# Designing a Minibinder Against a GreA/GreB C-terminal Domain-Containing Protein

The target is the transcription elongation factor GreA/GreB C-terminal domain-containing protein from Bacteroidaceae.

Target sequence: MKTYNPQYINSAAWFNKSMTFLDYGRIIYLIQDNLGNATVSPDILHNLYLLASVSRKYFSHEVPYNIVTMNSEVILKFDDSQEQKIRIVYPEDIKTPQDKSLYSPIGSACLGATEGSYIYFDDGSGGSRRALIKKLVFQPEKEKLFYL

Starting binder sequence: MEEELRKLFKKIFPEYSEEFDKAWDKMSEEKKQKVFILGKDLIELFKKYPDEEEIQYIAEFFLKKILK

Folding the sequences together gives this model.
């Protein structure tokens, strides 16, 4: 009741988000391309626009190596100690079950977050889940793989 | 607001000016509004960093998708 902290109230996590200019530009286009698309929820697009707007922008060659960027791979650790490896991708790039679309709650929550921080996302059943970004296994920019 | 966007694109990317006008004139009013709302922030970015390779890549990406 008075001590419970709902996940969406933790909006300070958005103020601590970071993004490359490349990802920003692609996400802005993606939002524009999908306005009016019945298969993409307006709420998803709105949240992506807010994320893109509030995130601190870096050139890809200057983004800190502990920031989850598009095409990054992370190991998540959940409260039950289960771990999951995922890759954050644009929707057209999904190839394997480990790929989580930017449209997914878990994908959008990971994007822009820092290794070692918690992310919060809707579990699809009216509740929310928390996961630790345990390890940023692959960041394209750290490996100098720009413009993927 | 649309005219401001068109003027800005033409100023930043004179080599795409004719293609932009042609594509813009074919767009529905709904699409024009979408491009204006979301393109505004990108145009300010292009103005601020006109010589940055990454910014030019984003600008060309956006224009090619618009012109498609």
């Amino acid at each position: 009741m008075k001590t419970y902290n709902p996940q969406y109230i933790n909006s300070a996590a958005w103020f601590n988000k970071s993004m490359t200019f490349l990802d920003y530009g692609r996400i802005i286009y993606l939002i524009q391309d999908n306005l009016g698309n019945a298969t993409v929820s307006p709420d998803i697009l709105h949240n992506l626009y807010l994320l893109a707007s509030v995130s601190r922008k870096y050139f890809s060659h200057e983004v800190p190596y502990n920031i989850v960027t598009m095409n990054s791979e992370v190991i998540l650790k959940f409260d039950d100690s289960q771990e999951q490896k995922i890759r954050i991708v644009y929707p057209e790039d999904i190839k394997t079950p480990q790929d989580k679309s930017l449209y997914s709650p878990i994908g959008s929550a990971c994007l822009g977050a820092t290794e070692g921080s918690y992310i919060y996302f809707d579990d699809g059943s009216g509740g929310s889940r928390r996961a630790l970004i345990k390890k940023l296994v692959f960041q394209p920019e750290k490996e100098k793989l720009f413009y993927l | 607001m649309e005219e401001e966007l068109r003027k800005l694109f033409k100023k930043i990317f004179p080599e795409y000016s004719e293609e932009f006008d042609k594509a813009w004139d074919k767009m529905s009013e709904e699409k024009k509004q979408k491009v204006f709302i979301l393109g505004k922030d990108l145009i300010e970015l292009f103005k601020k960093y006109p010589d940055e390779e990454e910014i030019q890549y984003i600008a060309e990406f956006f224009l090619k998708k618009i012109l498609k």

Structures and outcomes alike are computed, not measured: each effect is inferred by comparing how a structure prediction model scores the interfaces.

## 1. Lysine 31 to leucine, lysine 34 to glutamate, leucine 45 to methionine

The first candidate alters three binder residues. Lys31 and Lys34 sit in helix 3. Lys31 makes only slight contact with the target's Gln32, while Lys34 lies against the target's Gln32 and Leu35 and its side chain hydrogen-bonds to the backbone of Leu35. Leu45, in helix 4, nestles against the target's Phe21 and Tyr24.

Together the changes are predicted to be harmful, so the starting design remains the running best. Glu34 still touches Leu35 but loses the hydrogen bond, Leu31 finds no lasting partner, and Met45 keeps Phe21 but not Tyr24. Binder Asp41 also loses its hydrogen bond to the target's Tyr49. The lost polar contacts may explain the decline, though no single change can be blamed.

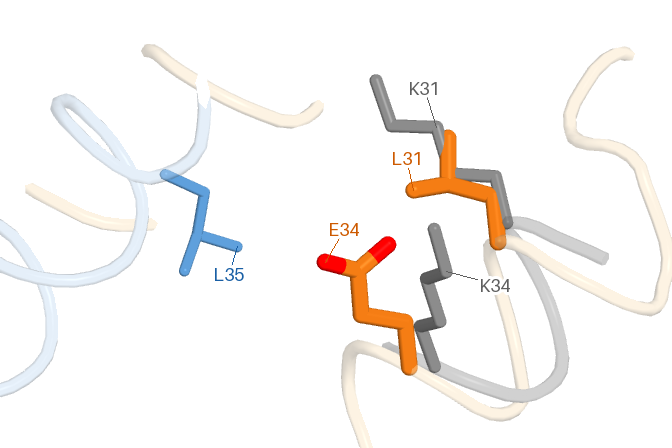
Lysine 34 to glutamate and lysine 31 to leucine near the target's Leu35, with old side chains in gray, new ones in orange and the target's residues in blue. Only one of the repeated predictions is pictured each time, with dashes for its possible hydrogen bonds; only those that persist from model to model count as bonds in the text.

## 2. Lysine 65 to tyrosine

Lys65 lies near the end of the binder's helix 5, its side chain against the target's Tyr29. This candidate replaces it with tyrosine, exchanging a long, positively charged chain for an aromatic ring.

The change is predicted to be harmful, and lysine stays. Tyr65 still rests against Tyr29, so the listed contacts do not explain the result. One possibility is the lost positive charge, since the target's acidic Asp33 is nearby.

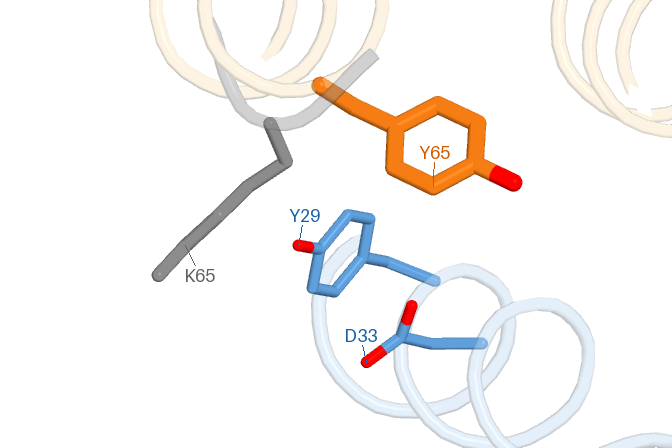
Lysine 65 to tyrosine, shown with the target's Tyr29 and Asp33.

## 3. Glutamate 54 to glutamine, phenylalanine 62 to lysine

Both residues belong to the binder's helix 5. Glu54 is richly connected: its side chain hydrogen-bonds to the backbone of the target's Leu22 and Ser60 and to the side chain of Ser60, and it also touches Leu22, Phe59, Ser60 and Tyr147. Phe62 lies against the target's Tyr29.

The pair is predicted to be very harmful, and the running best is unchanged. The model no longer places this binder with confidence, so there are no new contacts to interpret. Glutamine is close to glutamate in size but has no negative charge, while lysine swaps an aromatic surface for a charged chain. Either loss could matter, and the candidate does not separate them.

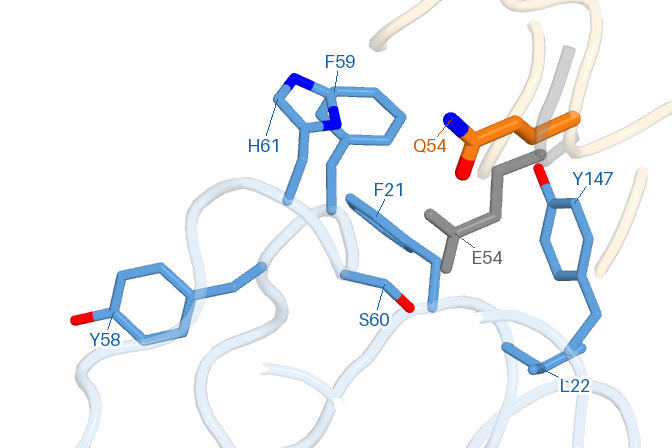
Glutamate 54 to glutamine, with the variant laid onto the earlier design's pose, near the target's Leu22, Phe59, Ser60 and Tyr147.

## 4. Leucine 38 to proline, phenylalanine 62 to aspartate

Leu38 occupies the loop between the binder's helices 3 and 4, where it touches the target's Ile28 and Gln32. Phe62, in helix 5, again starts out against the target's Tyr29.

Making both changes is predicted to be very harmful, and neither is kept. Once more the binder has no reliable placement. Aspartate is small and charged, a poor substitute for a large aromatic side chain, which may contribute. The rigid proline could be equally responsible.

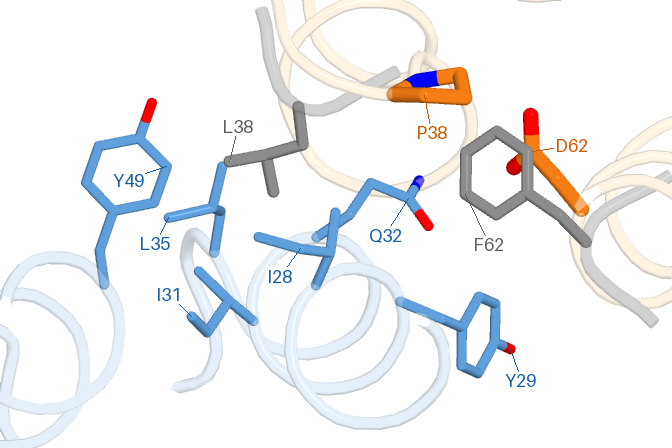
Leucine 38 to proline and phenylalanine 62 to aspartate, with the variant laid onto the earlier design's pose, near the target's Ile28, Tyr29, Gln32 and Leu35.

## 5. Valine 35 to tyrosine, leucine 45 to isoleucine, phenylalanine 61 to methionine

Val35, in the binder's helix 3, only grazes the target's Gln32. Leu45, in helix 4, sits against the target's Phe21 and Tyr24, and Phe61, in helix 5, covers the target's Arg26 and Tyr29.

This combination is predicted to be very helpful and becomes the running best. Tyr35 now rests fully against Gln32, plausibly because it is much larger than valine. Ile45 and Met61 retain the contacts of the residues they replace. Elsewhere, binder Leu38 gains the target's Leu35, Leu42 gains Gly25 and Phe62 gains Ile28, while Asp41 loses its hydrogen bond to the target's Tyr49 and Glu54 loses Tyr147. The three changes arrive together, so their shares of the gain are unknown.

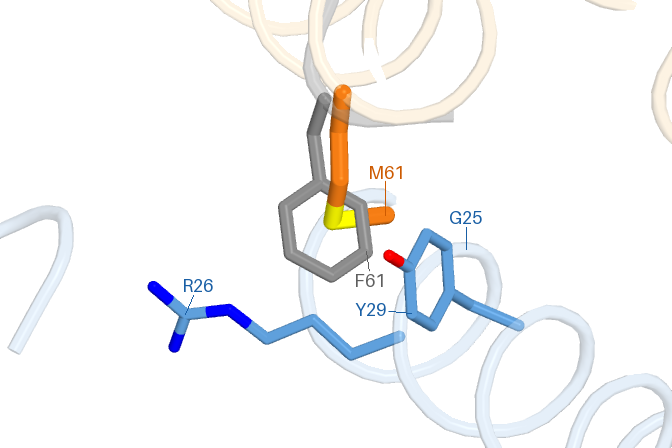
Phenylalanine 61 to methionine, beside the target's Gly25, Arg26 and Tyr29.

## 6. Lysine 65 to arginine

In the new running best, binder Lys65 does more than lie against the target's Tyr29: its side chain also hydrogen-bonds to the backbone of Tyr29 and forms a salt bridge with Asp33. The change to arginine preserves the positive charge.

It is predicted to be harmless, with no clear gain, so lysine is retained. Arg65 keeps all of these interactions and adds contact and a hydrogen bond with the target's Gln32. The like charge probably accounts for the similar result, although the contacts do not show why the extra hydrogen bond brings no benefit.

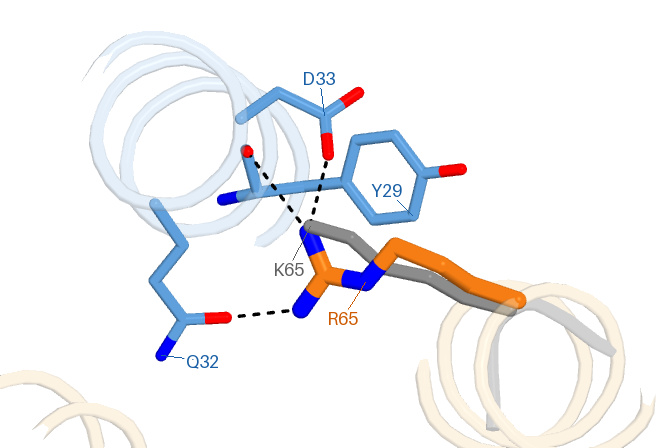
Lysine 65 to arginine, alongside the target's Tyr29, Gln32 and Asp33.

## 7. Glutamate 52 to aspartate, tyrosine 57 to lysine, methionine 61 to lysine

Glu52, in the loop before the binder's helix 5, touches the target's Phe59. Within that helix, Tyr57 lies against the target's Leu22 and Tyr147, and Met61 against Arg26 and Tyr29.

The model predicts this trio to be very harmful, and the running best stands. The binder's position becomes uncertain, leaving no dependable new contacts. Lysine at 61 would bring a positive charge close to the target's Arg26, which is one likely source of trouble, but the other two changes cannot be excluded.

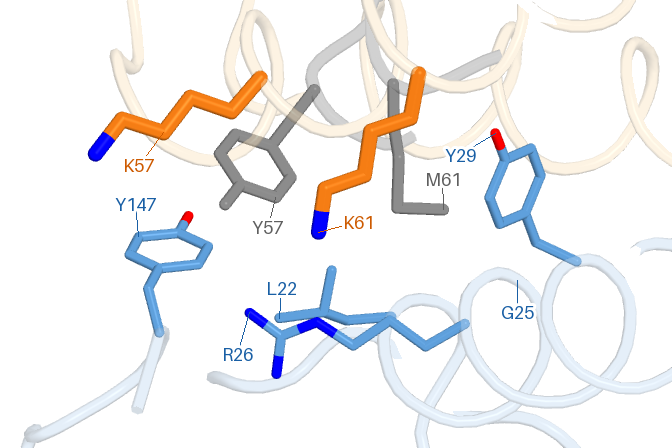
Methionine 61 to lysine and tyrosine 57 to lysine, near the target's Leu22, Arg26, Tyr29 and Tyr147.

## 8. Glutamate 52 to arginine

Here the binder's Glu52 changes alone, from a negative to a positive side chain. Its one listed partner is the target's Phe59.

Reversing the charge is predicted to be harmless, and the running best keeps glutamate. Arg52 also lies against Phe59. Contact with this uncharged ring probably does not depend on the sign of the charge.

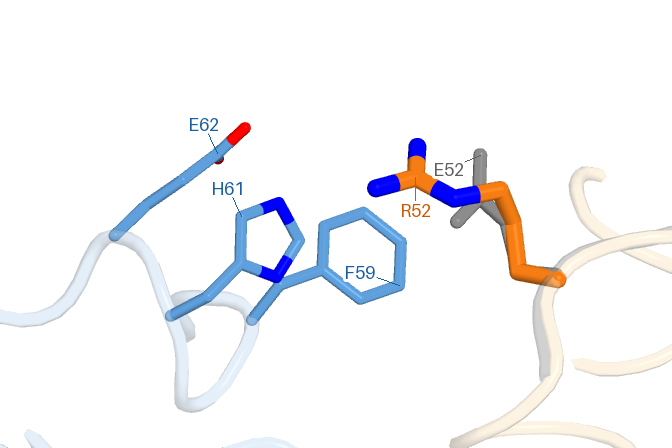
Glutamate 52 to arginine, with the target's Phe59, His61 and Glu62.

## 9. Aspartate 41 to glycine, glutamate 54 to proline

Asp41, in the binder's helix 4, has only marginal contact with the target's Tyr24. Glu54, in helix 5, still hydrogen-bonds through its side chain to the backbone of the target's Leu22 and Ser60 and to the side chain of Ser60, while touching Phe59 as well.

The two changes together are predicted to be very harmful and are discarded. The complex is no longer placed confidently. Proline has no carboxylate to replace glutamate's hydrogen bonds, a likely cost, but the glycine change prevents a firm assignment.

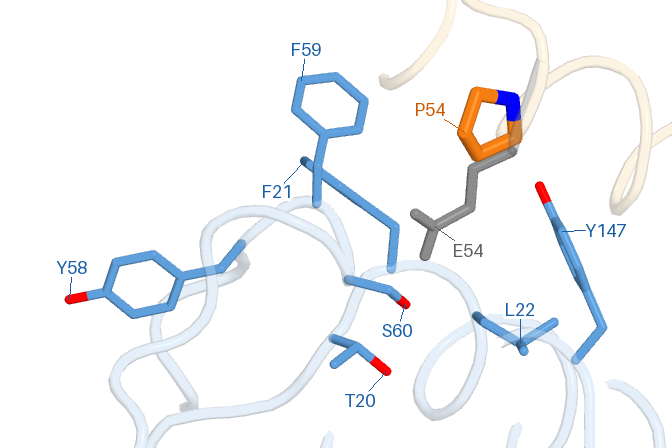
Glutamate 54 to proline, with the variant laid onto the earlier design's pose, near the target's Leu22, Phe59 and Ser60.

## 10. Glutamate 53 to arginine

Glu53 is next door in the binder's helix 5, but its only contact is a light one with the target's Tyr147. The change to arginine reverses its charge.

This, too, is predicted to be harmless, and the running best is left as it was. Arg53 touches Tyr147 just as lightly. With so little contact before or after, the side chain's charge probably has little influence here.

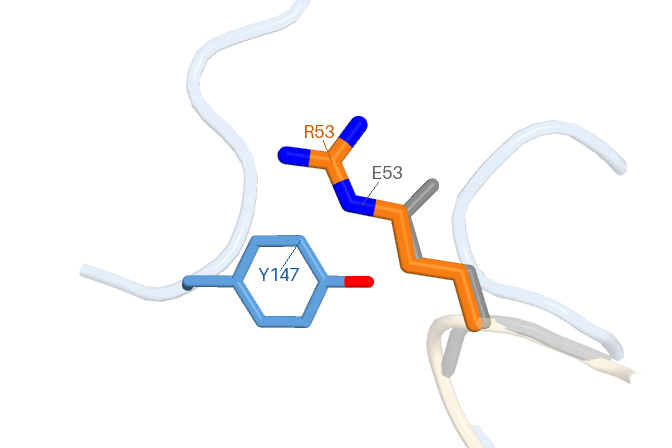
Glutamate 53 to arginine, near the target's Tyr147.

## 11. Leucine 38 to isoleucine, glutamate 53 to aspartate, glutamate 54 to leucine

Binder Leu38 now touches the target's Gln32, Leu35 and Tyr49. Glu53 has its slight contact with the target's Tyr147, and Glu54 has its hydrogen bonds to Leu22 and Ser60.

As a set, these changes are predicted to be very harmful, and none is carried forward. The binder again lacks a trustworthy placement. Leucine cannot form glutamate's side-chain hydrogen bonds, so position 54 is a reasonable suspect, though not an isolated one.

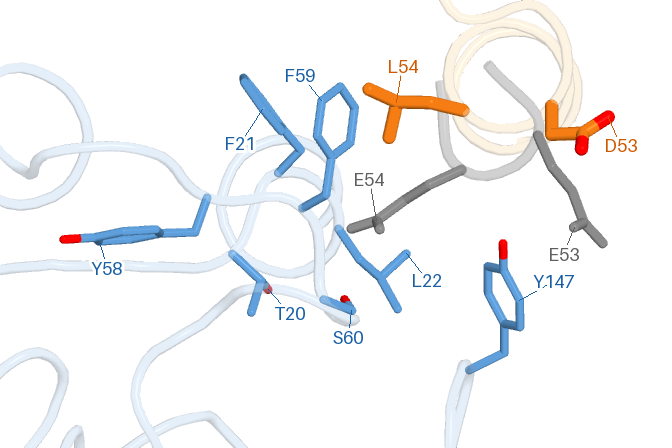
Glutamate 54 to leucine and glutamate 53 to aspartate, with the variant laid onto the earlier design's pose, near the target's Leu22, Phe59, Ser60 and Tyr147.

## 12. Leucine 38 to alanine, leucine 42 to isoleucine, isoleucine 55 to methionine

Leu38 contacts the target's Gln32, Leu35 and Tyr49 from its loop. Leu42, in the binder's helix 4, contacts the target's Tyr24, Gly25 and Ile28, and Ile55, in helix 5, contacts Phe21 and Phe59.

The outcome is predicted to be very harmful, leaving the running best in place. Ala38 reaches only Gln32, Ile42 loses Gly25, and Met55 keeps both partners. Binder Lys65 loses its hydrogen bond to the backbone of Tyr29, yet Lys34, Asp41 and Tyr57 each gain a hydrogen bond to the target. Alanine's smaller nonpolar surface may be part of the cause, but the contacts do not fully account for so large a drop.

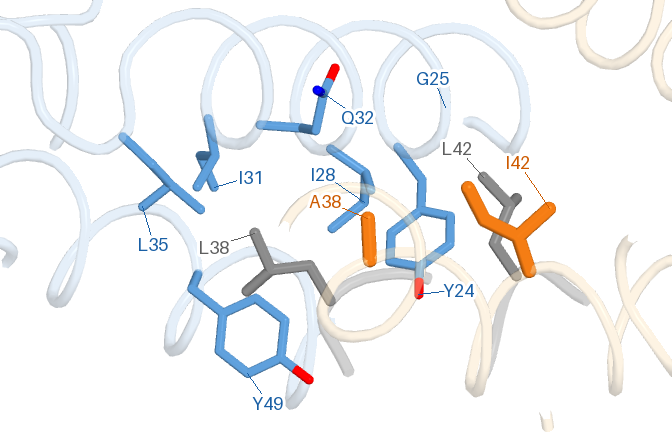
Leucine 38 to alanine and leucine 42 to isoleucine, near the target's Tyr24, Ile28, Gln32, Leu35 and Tyr49.

## 13. Phenylalanine 20 to leucine, glycine 39 to asparagine

Phe20, in the binder's helix 2, has no lasting contact with the target. Gly39, at the start of helix 4, lightly touches the target's Ile28 and Gln32.

The pair is predicted to be helpful and is carried forward as the running best. Leu20 remains away from the target, and Asn39 has the same light contacts as glycine, while binder Leu42 loses Gly25. These contacts do not explain the improvement, nor can it be assigned to either change.

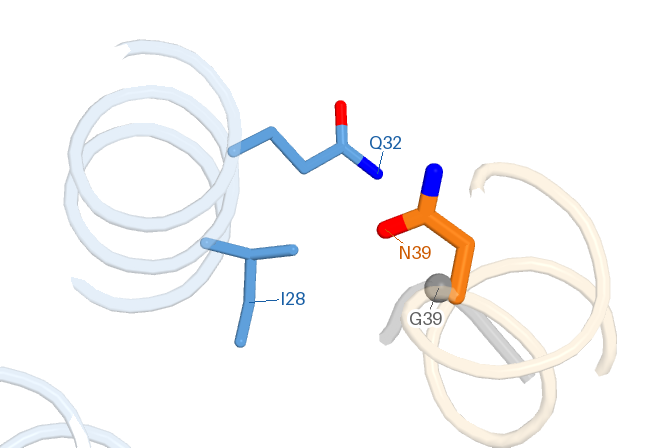
Glycine 39 to asparagine, beside the target's Ile28 and Gln32.

## 14. Lysine 65 to arginine

The exchange made in candidate 6 returns on the new background. Binder Lys65 now touches the target's Tyr29, hydrogen-bonds to Gln32 and forms a salt bridge with Asp33.

This time arginine is predicted to be helpful, and it joins the running best. Arg65 keeps those interactions and adds a side-chain hydrogen bond to the backbone of Tyr29. Nearby, binder Lys34 comes to rest against Asp33, and the backbones of Tyr35 and Ile37 hydrogen-bond to Gln32, although the side chains of Tyr35 and Leu38 lose contact with Gln32. The added polar contacts probably help, and the benefit seems to depend on the surrounding design.

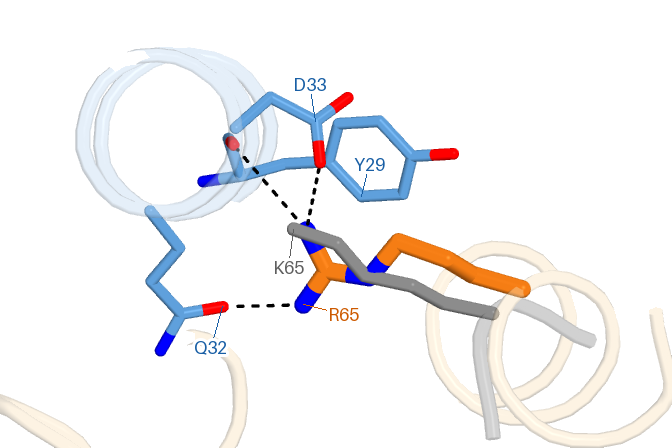
Lysine 65 to arginine, near the target's Tyr29, Gln32 and Asp33.

## 15. Arginine 65 to serine

The same position is now cut back to a short, uncharged side chain. The arginine being replaced holds the target's Tyr29, Gln32 and Asp33 through contact, hydrogen bonds and a salt bridge.

Serine is predicted to be harmful, so arginine stays. Ser65 touches only Tyr29, and binder Lys34 also loses its contact with Asp33. Serine is too short and lacks the charge to replace arginine's polar network, a likely reason for the decline.

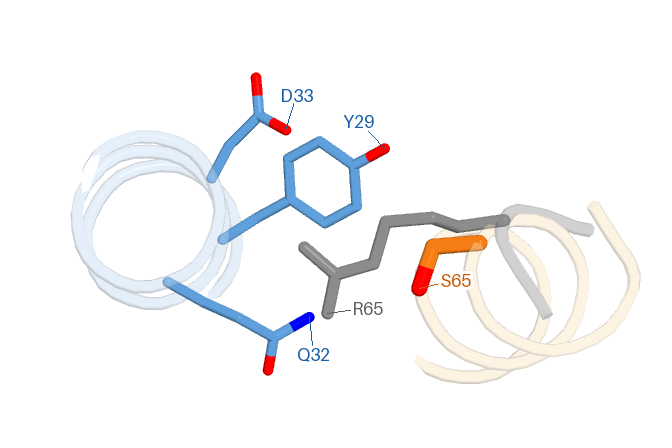
Arginine 65 to serine, near the target's Tyr29, Gln32 and Asp33.

## 16. Asparagine 39 to leucine, tyrosine 57 to aspartate, phenylalanine 62 to methionine

In the running best, binder Asn39 hydrogen-bonds to the target's Gln32. Tyr57 lies against the target's Leu22 and Tyr147, and Phe62 against Gly25, Ile28 and Tyr29.

The combination is predicted to be harmful and is not adopted. Leu39 touches Gln32 without the hydrogen bond, Asp57 hydrogen-bonds to Tyr147 but leaves Leu22, and Met62 gives up Gly25. Binder Lys34 also loses Asp33. The reduced nonpolar contact may outweigh the new hydrogen bond, but the changes cannot be ranked.

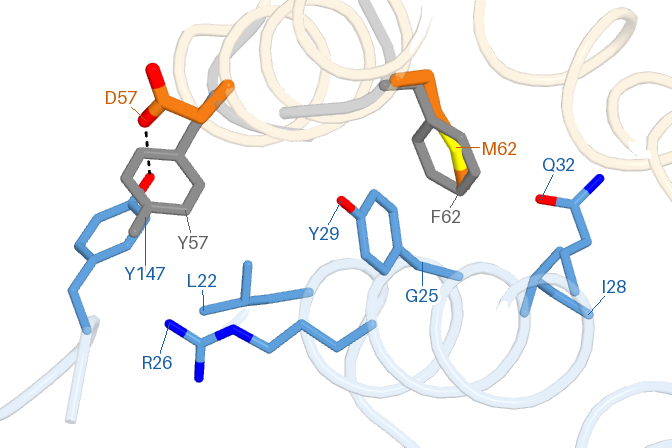
Phenylalanine 62 to methionine and tyrosine 57 to aspartate, near the target's Leu22, Gly25, Ile28, Tyr29 and Tyr147.

## The final design

The overall best is candidate 14, predicted to be far better than the starting design. It combines tyrosine 35, isoleucine 45, methionine 61, leucine 20, asparagine 39 and arginine 65.

Final binder sequence: MEEELRKLFKKIFPEYSEELDKAWDKMSEEKKQKYFILNKDLIEIFKKYPDEEEIQYIAEMFLKRILK

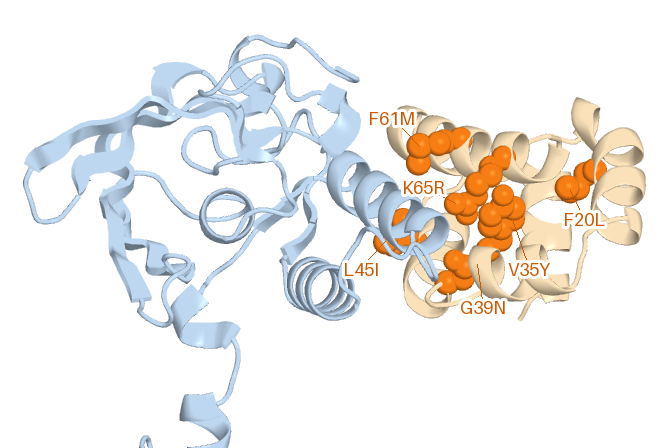
The whole final complex, with the target in pale blue, the binder in pale orange and the side chains that differ from the start as orange spheres.

## What this target wants from a binder

The clearest lesson comes from position 65, where changes were tried alone. The predictions favor a long, positively charged side chain beside the target's Tyr29, Gln32 and Asp33. Arginine equals or surpasses lysine, depending on the background, while tyrosine and serine both fare worse.

Position 54 appears to need glutamate, which hydrogen-bonds to the target's Leu22 and Ser60. Glutamine, proline and leucine all appear in very harmful combinations, but always with other changes, so this remains a strong suspicion.

Nonpolar and aromatic side chains carry much of the remaining interface. Isoleucine at 45, isoleucine at 55 and tyrosine at 49 meet the target's Phe21, while tyrosine at 57, methionine at 61 and phenylalanine at 62 cover neighboring surfaces from Leu22 to Tyr29 and Tyr147. The predictions advise caution about placing charge at 57, 61 or 62, and about replacing leucine 38, though none of these effects was isolated. Tyrosine at 35 and asparagine at 39 belong to helpful combinations, again without individual proof.

The edge is more forgiving: arginine is tolerated in place of glutamate at 52 or 53. The predictions therefore favor keeping the nonpolar center and the glutamate at 54, matching the target's Asp33 with positive charge, and exploring more freely where contact is slight.